Reshaping a nanobody against a DUF1828 protein

A glutamine sits on a helix of the DUF1828 domain-containing protein from Companilactobacillus mishanensis, offering a polar side chain among greasy neighbours. This protein was the target for a nanobody of 112 residues. All structures and outcomes here were computed from models of the interface, and none was measured.

Target sequence: MDEPEYLVFPFEIKDFGKIKMRLIRNKGMVTLSDEGKVQMYVKNNDISQSVISHFLEKYKVKQHGKELFVIVPENELKMAKDRLLQAILGILVN

Starting nanobody: EVQLVESGGGLVQAGGSLRLSCVASGISISGKLMAWYRQPPGNERDWVATITDDITFYADSVKGRFTVSRDNAKNTLYLQMNSLEPEDTATYYCWDNLDNIWGQGTLVTVSS

A model of the two together, with the target as the first chain:
């Protein structure tokens, strides 16, 4: 099994740490995932699920369980990275 | 081709203010994640401030003193720096997350 591939962003969020996205490649598609870290933070800080839903809908981010993710063709990775990052930041900061 | 060009740096006394500009070409900055970084002499590049479509946020060392903003009509990102301290001395860079592009930087020197 290959080692996990991560995108790490040079932001430090108080009580959350650096934002990391797991990158999974499969048959010309890529998945970017927060691995459930945002929802763990939300639960511990009593952030409303309606706030989360707002940013997920705005940035076209999917949710399965605690995991926030996007799945796109590989040539759309740059835009997907930007969308997921902005959604996460919107949830974590105010 | 995407280019970012910073300007507005210079020599200023402690307690002073400067406004940095970053003019983008080849890409629209509207609605996108942009950031300012700085590199103090002989040190690594440090994150300063980020702007998204929804929020702004700042490194603790500059919070309350620096403000990031943008003018979409001019395709320009700004950093307003107030209450400058000698520790703010650095070359300041703007950064485009989408293409991972940096400008050439603008030097800010804060004298005591």
């Amino acid at each position: 099994m290959d080692e996990p591939e991560y995108l790490v962003f040079p932001f430090e969020i108080k009580d959350f740490g650096k934002i990391k996205m797991r990158l999974i490649r499969n048959k010309g598609m890529v998945t970017l995932s927060d691995e459930g870290k945002v929802q763990m933070y939300v639960k511990n800080n009593d952030i409303s699920q309606s706030v989360i839903s707002h940013f997920l809908e705005k940035y076209k981010v999917k949710q399965h369980g605690k995991e926030l993710f996007v799945i796109v063709p590989e040539n759309e990775l740059k835009m997907a990275k930007d969308r997921l990052l902005q959604a996460i930041l919107g949830i974590l900061v105010n | 081709e995407v280019q970012l060009v910073e300007s507005g740096g210079g020599l200023v006394q402690a307690g002073g203010s400067l406004r940095l500009s970053c003019v983008a070409s080849g890409i629209s900055i509207s609605g996108k994640l942009m950031a300012w970084y700085r590199q103090p002499p002989g040190n690594e590049r440090d994150w300063v401030a980020t702007i998204t479509d929804d929020i702004t946020f700042y490194a603790d060392s500059v919070k309350g003193r620096f403000t990031v903003s943008r003018d979409n009509a001019k395709n320009t990102l700004y950093l307003q720096m107030n209450s400058l301290e000698p520790e703010d001395t650095a070359t300041y860079y703007c950064w485009d997350n989408l293409d991972n592009i940096w400008g050439q930087g603008t030097l800010v020197t804060v004298s005591s």

Numbering runs sequentially along each chain, without an antibody scheme. The glutamine is the target's Q86, which initially met the nanobody's CDR1 and CDR2 loops. CDR2 also reached the target's K58, Y59, L89 and V93, CDR3 lay against K78 to D82, and the framework touched P10 and F11. Every substitution below was made in the nanobody.

The first trial, G31→S + T52→V, sharply weakened predicted binding relative to the start. G31 in CDR1 had made a backbone hydrogen bond to the target's Q86, and T52 in CDR2 had rested against the same residue. The variant had no reliable docked structure, and either change could have been responsible.

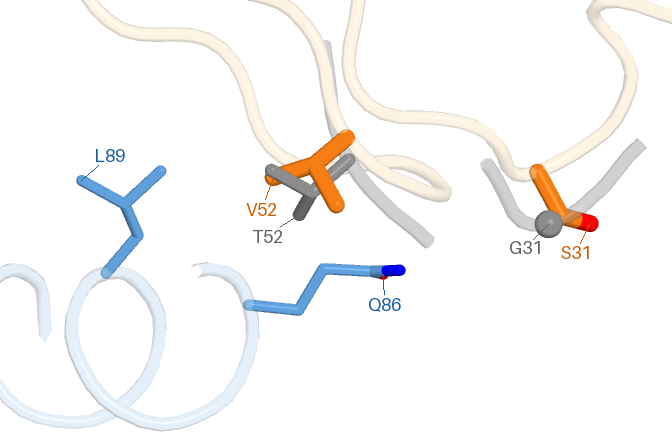
T52→V and G31→S near the target's Q86 and L89, with old side chains gray, new ones orange and target residues blue. Here and below, any dashes link polar atoms that lie close in one sampled model; the description keeps to bonds found in a majority of the models.

What L98→V did, basically, was give predicted binding a large boost. In CDR3, leucine had touched the target's K78 and M79. Valine kept both, reached D82 and added a backbone hydrogen bond to K81, perhaps because a shorter side chain let the loop settle closer. This became the best design so far.

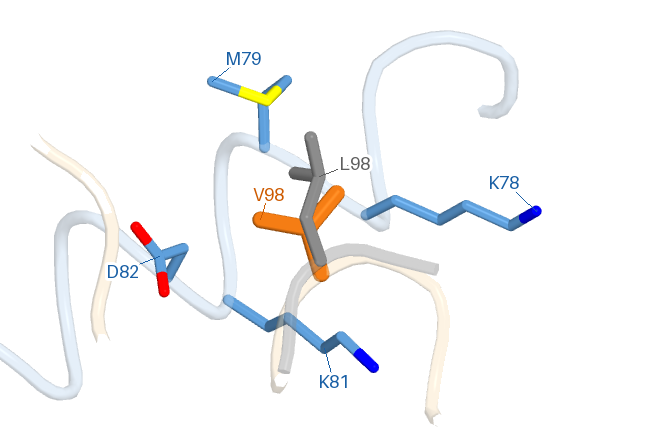
L98→V with the target's K78, M79, K81 and D82.

With T52→N + D54→E + I55→V + D99→Y, modelled engagement of the target waned steeply. The nanobody's D54 and D99 had formed salt bridges with the target's K58 and K78, while T52 touched Q86 and I55 lay on L89 and V93. No trustworthy complex emerged to separate the effects.

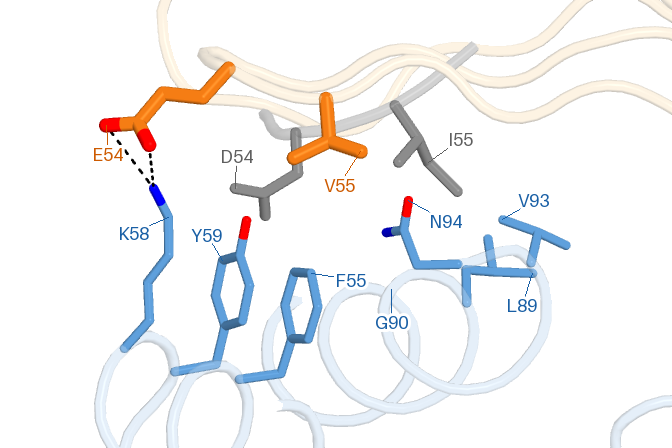
D54→E and I55→V near the target's F55, K58, Y59, L89 and V93.

F57→K greatly weakened predicted binding. The CDR2 phenylalanine had covered a hydrophobic patch formed by the target's F11, I13, L89 and V93. Lysine only grazed I13 and V93, and the nanobody's D53 lost its bonds to K58 and Q86. A charged side chain was probably a poor match for so oily a surface.

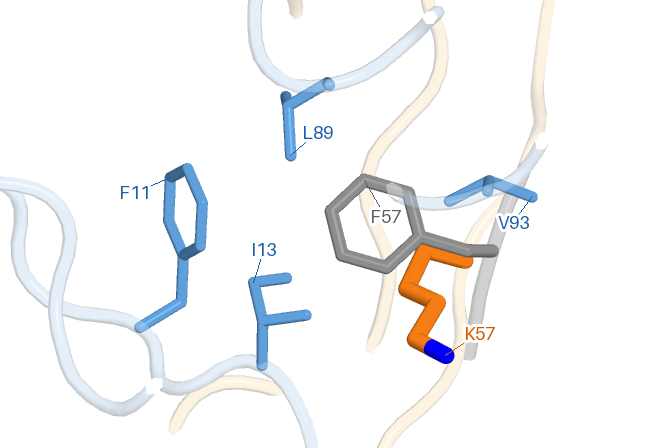
F57→K with the target's F11, I13, L89 and V93.

The effect of I55→P was to reduce predicted binding. Isoleucine had rested on the target's L89 and V93, whereas proline held no lasting contact. Next door, the nanobody's D54 lost its salt bridge to K58 and hydrogen bond to Y59. Despite some new packing elsewhere, the rigid ring may have distorted CDR2.

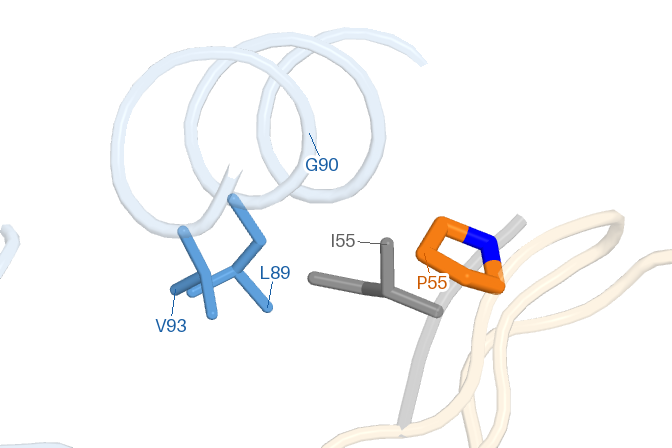
I55→P with the target's L89, G90 and V93.

Modelled engagement by the N97→D variant fell a long way. In CDR3, asparagine had hydrogen-bonded to the target's D82 and, through its backbone, to K81. Aspartate kept the backbone bond and gained a salt bridge with K81, but put a negative charge beside D82. That repulsion and the lost hydrogen bond probably outweighed the new ion pair.

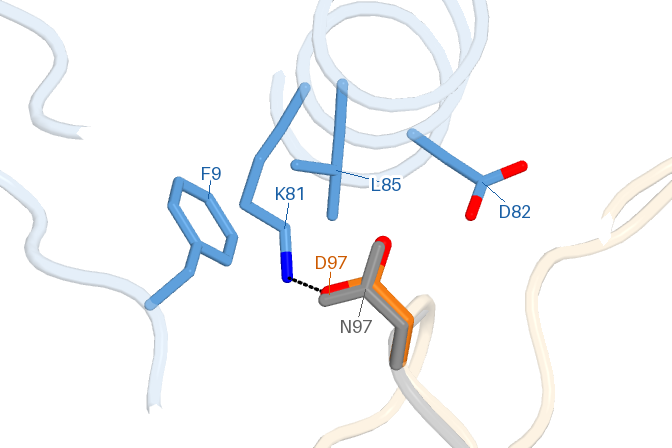
N97→D with the target's F9, K81, D82 and L85.

I55→F had essentially no effect on predicted binding. The ring retained isoleucine's contacts with the target's L89 and V93 and added G90. Elsewhere, the nanobody's W102 picked up P10 while its F57 let go of F11. The extra bulk apparently fitted without offering a net gain, and the substitution was not kept.

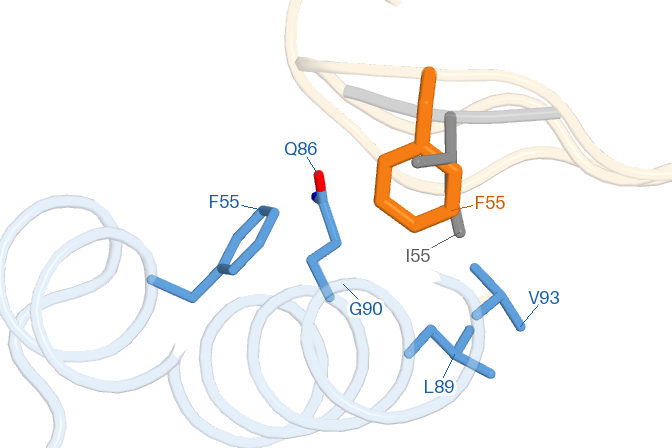
I55→F with the target's F55, Q86, L89, G90 and V93.

What T52→D did was cut predicted binding drastically. Threonine had sat against the target's Q86, and the aspartate variant could not be placed with confidence. Burying a charge there may be costly, although the earlier combinations containing neutral valine or asparagine had also fared badly.

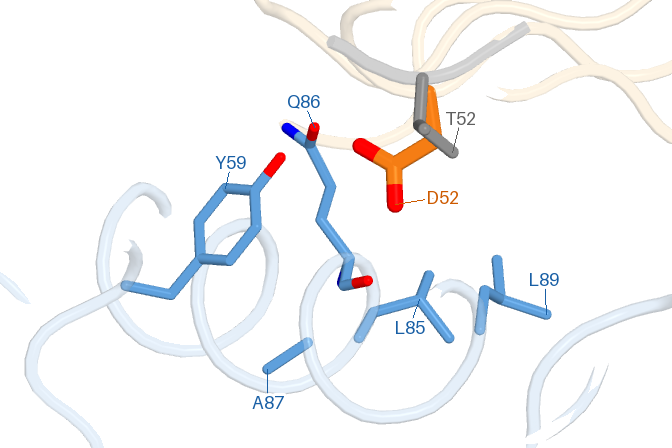
T52→D laid onto the earlier design's pose, near the target's Y59, L85, Q86, A87 and L89.

For G31→Q + W95→F + V98→A + D99→R, computed engagement dropped heavily. The nanobody's G31 had bonded to Q86, W95 had touched P10, V98 had nestled against K78, M79 and D82, and D99 had paired with K78. Arginine facing that lysine is a plausible liability, but with no dependable complex the cause stayed open.

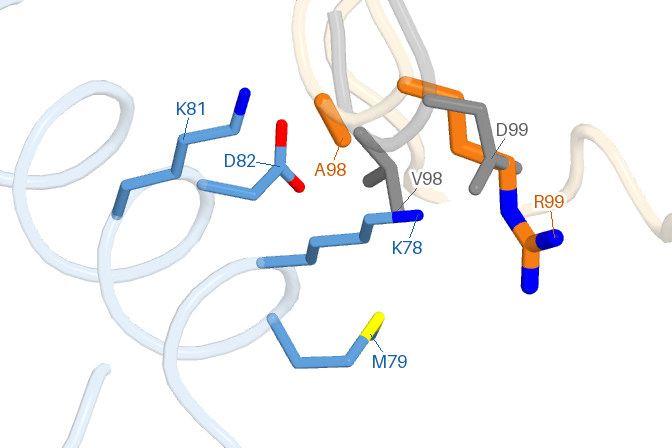
V98→A and D99→R laid onto the earlier design's pose, near the target's K78, M79, K81 and D82.

K32→R + F57→I improved predicted binding. In CDR1, lysine had touched the target's M79, while arginine merely brushed D82 and Q86. Isoleucine held L89 and V93 but gave up F11 and I13, and the nanobody's N97 gained contact with F9. These contacts did not clearly explain the gain, though an aromatic ring at 57 was evidently dispensable. Both substitutions joined V98 in the best design so far.

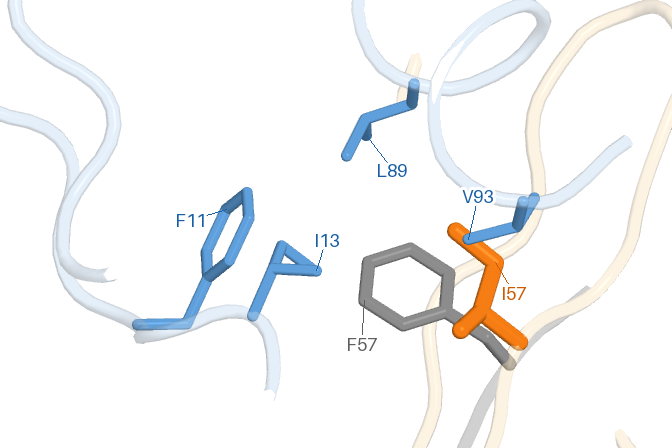
F57→I with the target's F11, I13, L89 and V93.

Together, T50→I + D53→L + D54→L + I55→N boosted predicted binding. In CDR2, T50 had scarcely reached the target's L89, whereas I50 packed against F11. Both aspartates gave up salt bridges to K58. L53 kept the contact with Y59 and the backbone bond to Q86, while L54 still lay on the target's F55, K58 and Y59 and bonded to Y59 through its backbone. N55 left L89 and V93, only skimming the target's F55 and G90.

The nanobody's W47 also gained a hydrogen bond to the backbone of E12, and W95 reached F11. Nonpolar packing may have served this surface better than exposed ion pairs, though no single substitution could be credited. All four were carried forward.

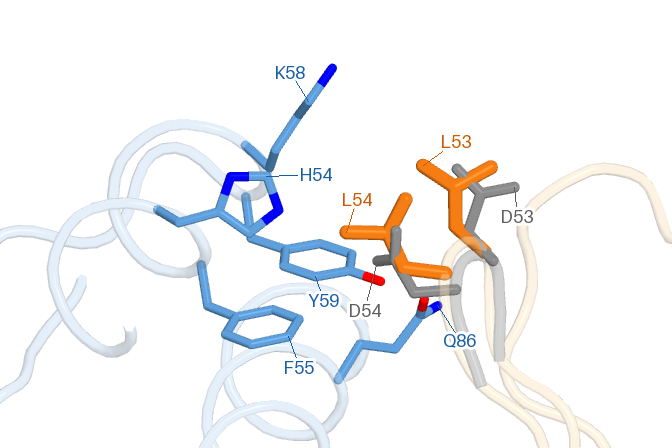
D54→L and D53→L with the target's H54, F55, K58, Y59 and Q86.

Predicted engagement by the W95→M + N97→R variant declined severely. W95 had covered the target's P10 and F11, and N97 had touched F9 and bonded to K81 and D82. No credible complex was obtained. Losing the broad ring or crowding the asparagine's site could each have contributed.

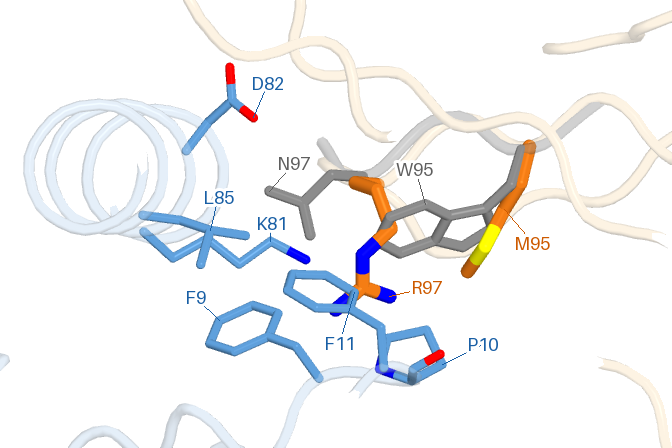
N97→R and W95→M laid onto the earlier design's pose, near the target's F9, P10, F11, K81, D82 and L85.

G31→P + I57→P weakened predicted binding. P31 preserved the backbone bond to the target's Q86, but P57 kept only V93, with the nanobody's I50 picking up L89 instead. Either proline might have strained its loop, and the contacts alone did not settle the matter.

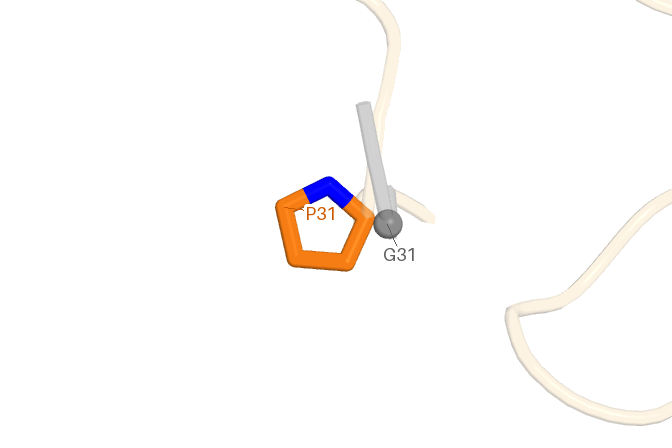
G31→P, with no target residue close enough to be drawn.

What G31→N + R32→N + N97→H + V98→D did was lower predicted binding enormously. G31 had bonded to the target's Q86, R32 had been marginal, and N97 and V98 had both gripped K81 and D82. The variant's placement was uncertain. An acid near D82 recalled N97→D, but that remained only one possible explanation.

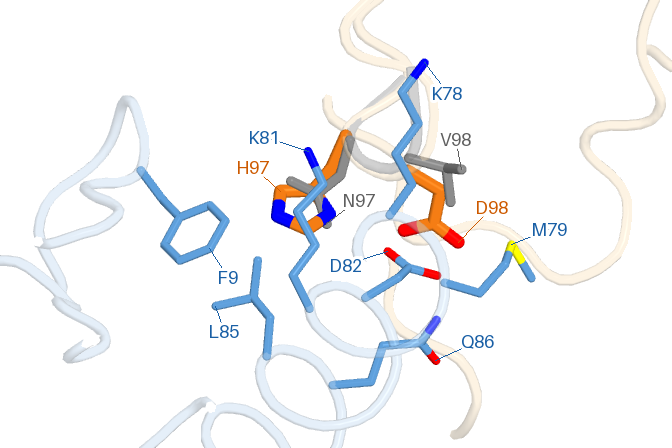
N97→H and V98→D laid onto the earlier design's pose, near the target's K78, M79, K81 and D82.

Under L33→G + N55→W + N97→W + D99→E, modelled engagement largely faded. Glycine removed a CDR1 side chain that had lain on the target's L85 and Q86. Tryptophans replaced the lightly touching N55 and the hydrogen-bonded N97, and glutamate lengthened the partner of K78. Without a convincing complex, lost packing could not be distinguished from crowding.

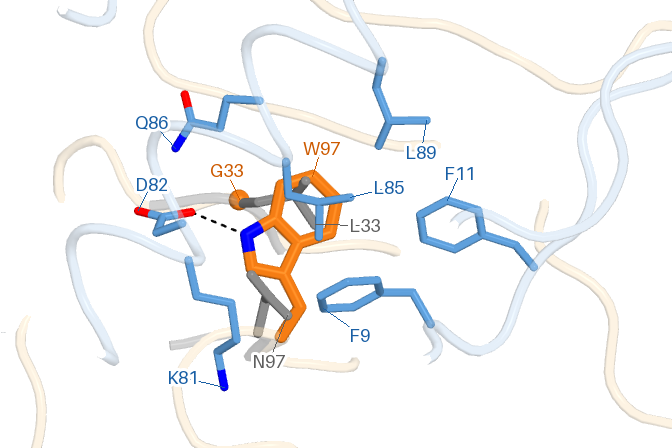
N97→W and L33→G near the target's F9, F11, K81, D82, L85, Q86 and L89.

L53→F + I57→L left predicted binding about where it was. Phenylalanine reproduced leucine's contact with the target's Y59 and its backbone bond to Q86, while L57 held V93 but lost L89. Both positions seemed to allow some variety among hydrophobic side chains. The pair was not adopted.

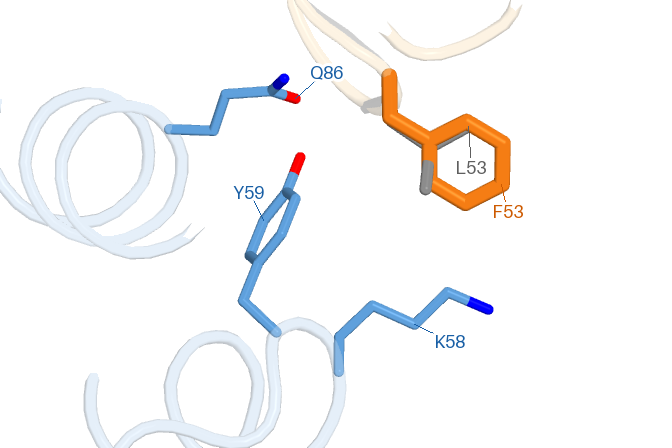
L53→F with the target's K58, Y59 and Q86.

What L33→N did was reduce predicted binding by a wide margin. Leucine had packed on the target's L85 and Q86, with a backbone bond to D82. Asparagine kept that packing and hydrogen-bonded to both the side chain and backbone of D82. However, amid shifting contacts elsewhere, the nanobody's T52 left Q86 and L54 lost its backbone bond to Y59. The polar group probably repaid too little of the cost of burial and unsettled CDR2.

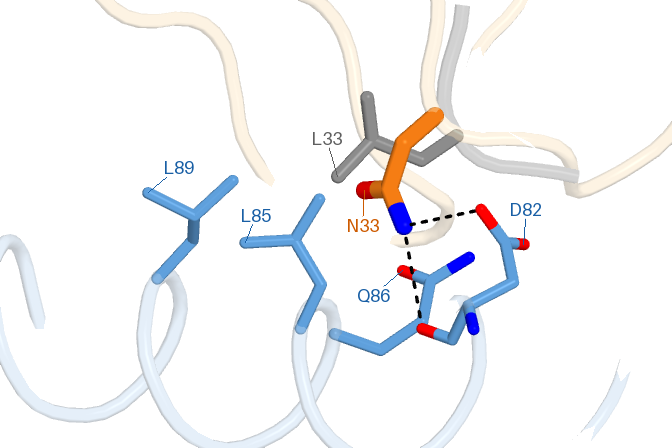
L33→N with the target's D82, L85, Q86 and L89.

The best design overall carried K32→R + T50→I + D53→L + D54→L + I55→N + F57→I + L98→V. Its modelled interface was confident, and it was predicted to bind far better than the start.

Final nanobody: EVQLVESGGGLVQAGGSLRLSCVASGISISGRLMAWYRQPPGNERDWVAIITLLNTIYADSVKGRFTVSRDNAKNTLYLQMNSLEPEDTATYYCWDNVDNIWGQGTLVTVSS

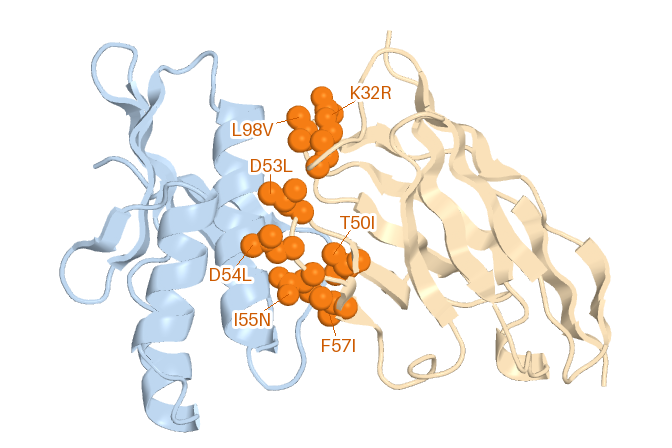
The whole final complex, with the target pale blue, the nanobody pale orange and side chains that differ from the start as orange spheres.

For this target, the predictions favor hydrophobic packing around a few well-placed hydrogen bonds. The target's Q86 takes backbone bonds from nanobody positions 31 and 53, with threonine at 52 and leucine at 33 alongside. The stretch from K78 to D82 suits a neutral asparagine at 97 and a compact valine at 98, with D99 retained opposite K78. Nonpolar residues at 53 and 54 can cover the target's Y59 and its neighbours without salt bridges, and a hydrophobic residue at 57 suits L89 and V93. The nanobody's Y37, W47, I50, W95 and W102 enclose the target's P10 and F11, while position 55 appears more forgiving.

The clearest things to avoid are aspartate at 52 or 97, lysine at 57, proline at 55 and asparagine at 33. In these models, an extra salt bridge or hydrogen bond helped only if its surroundings suited it.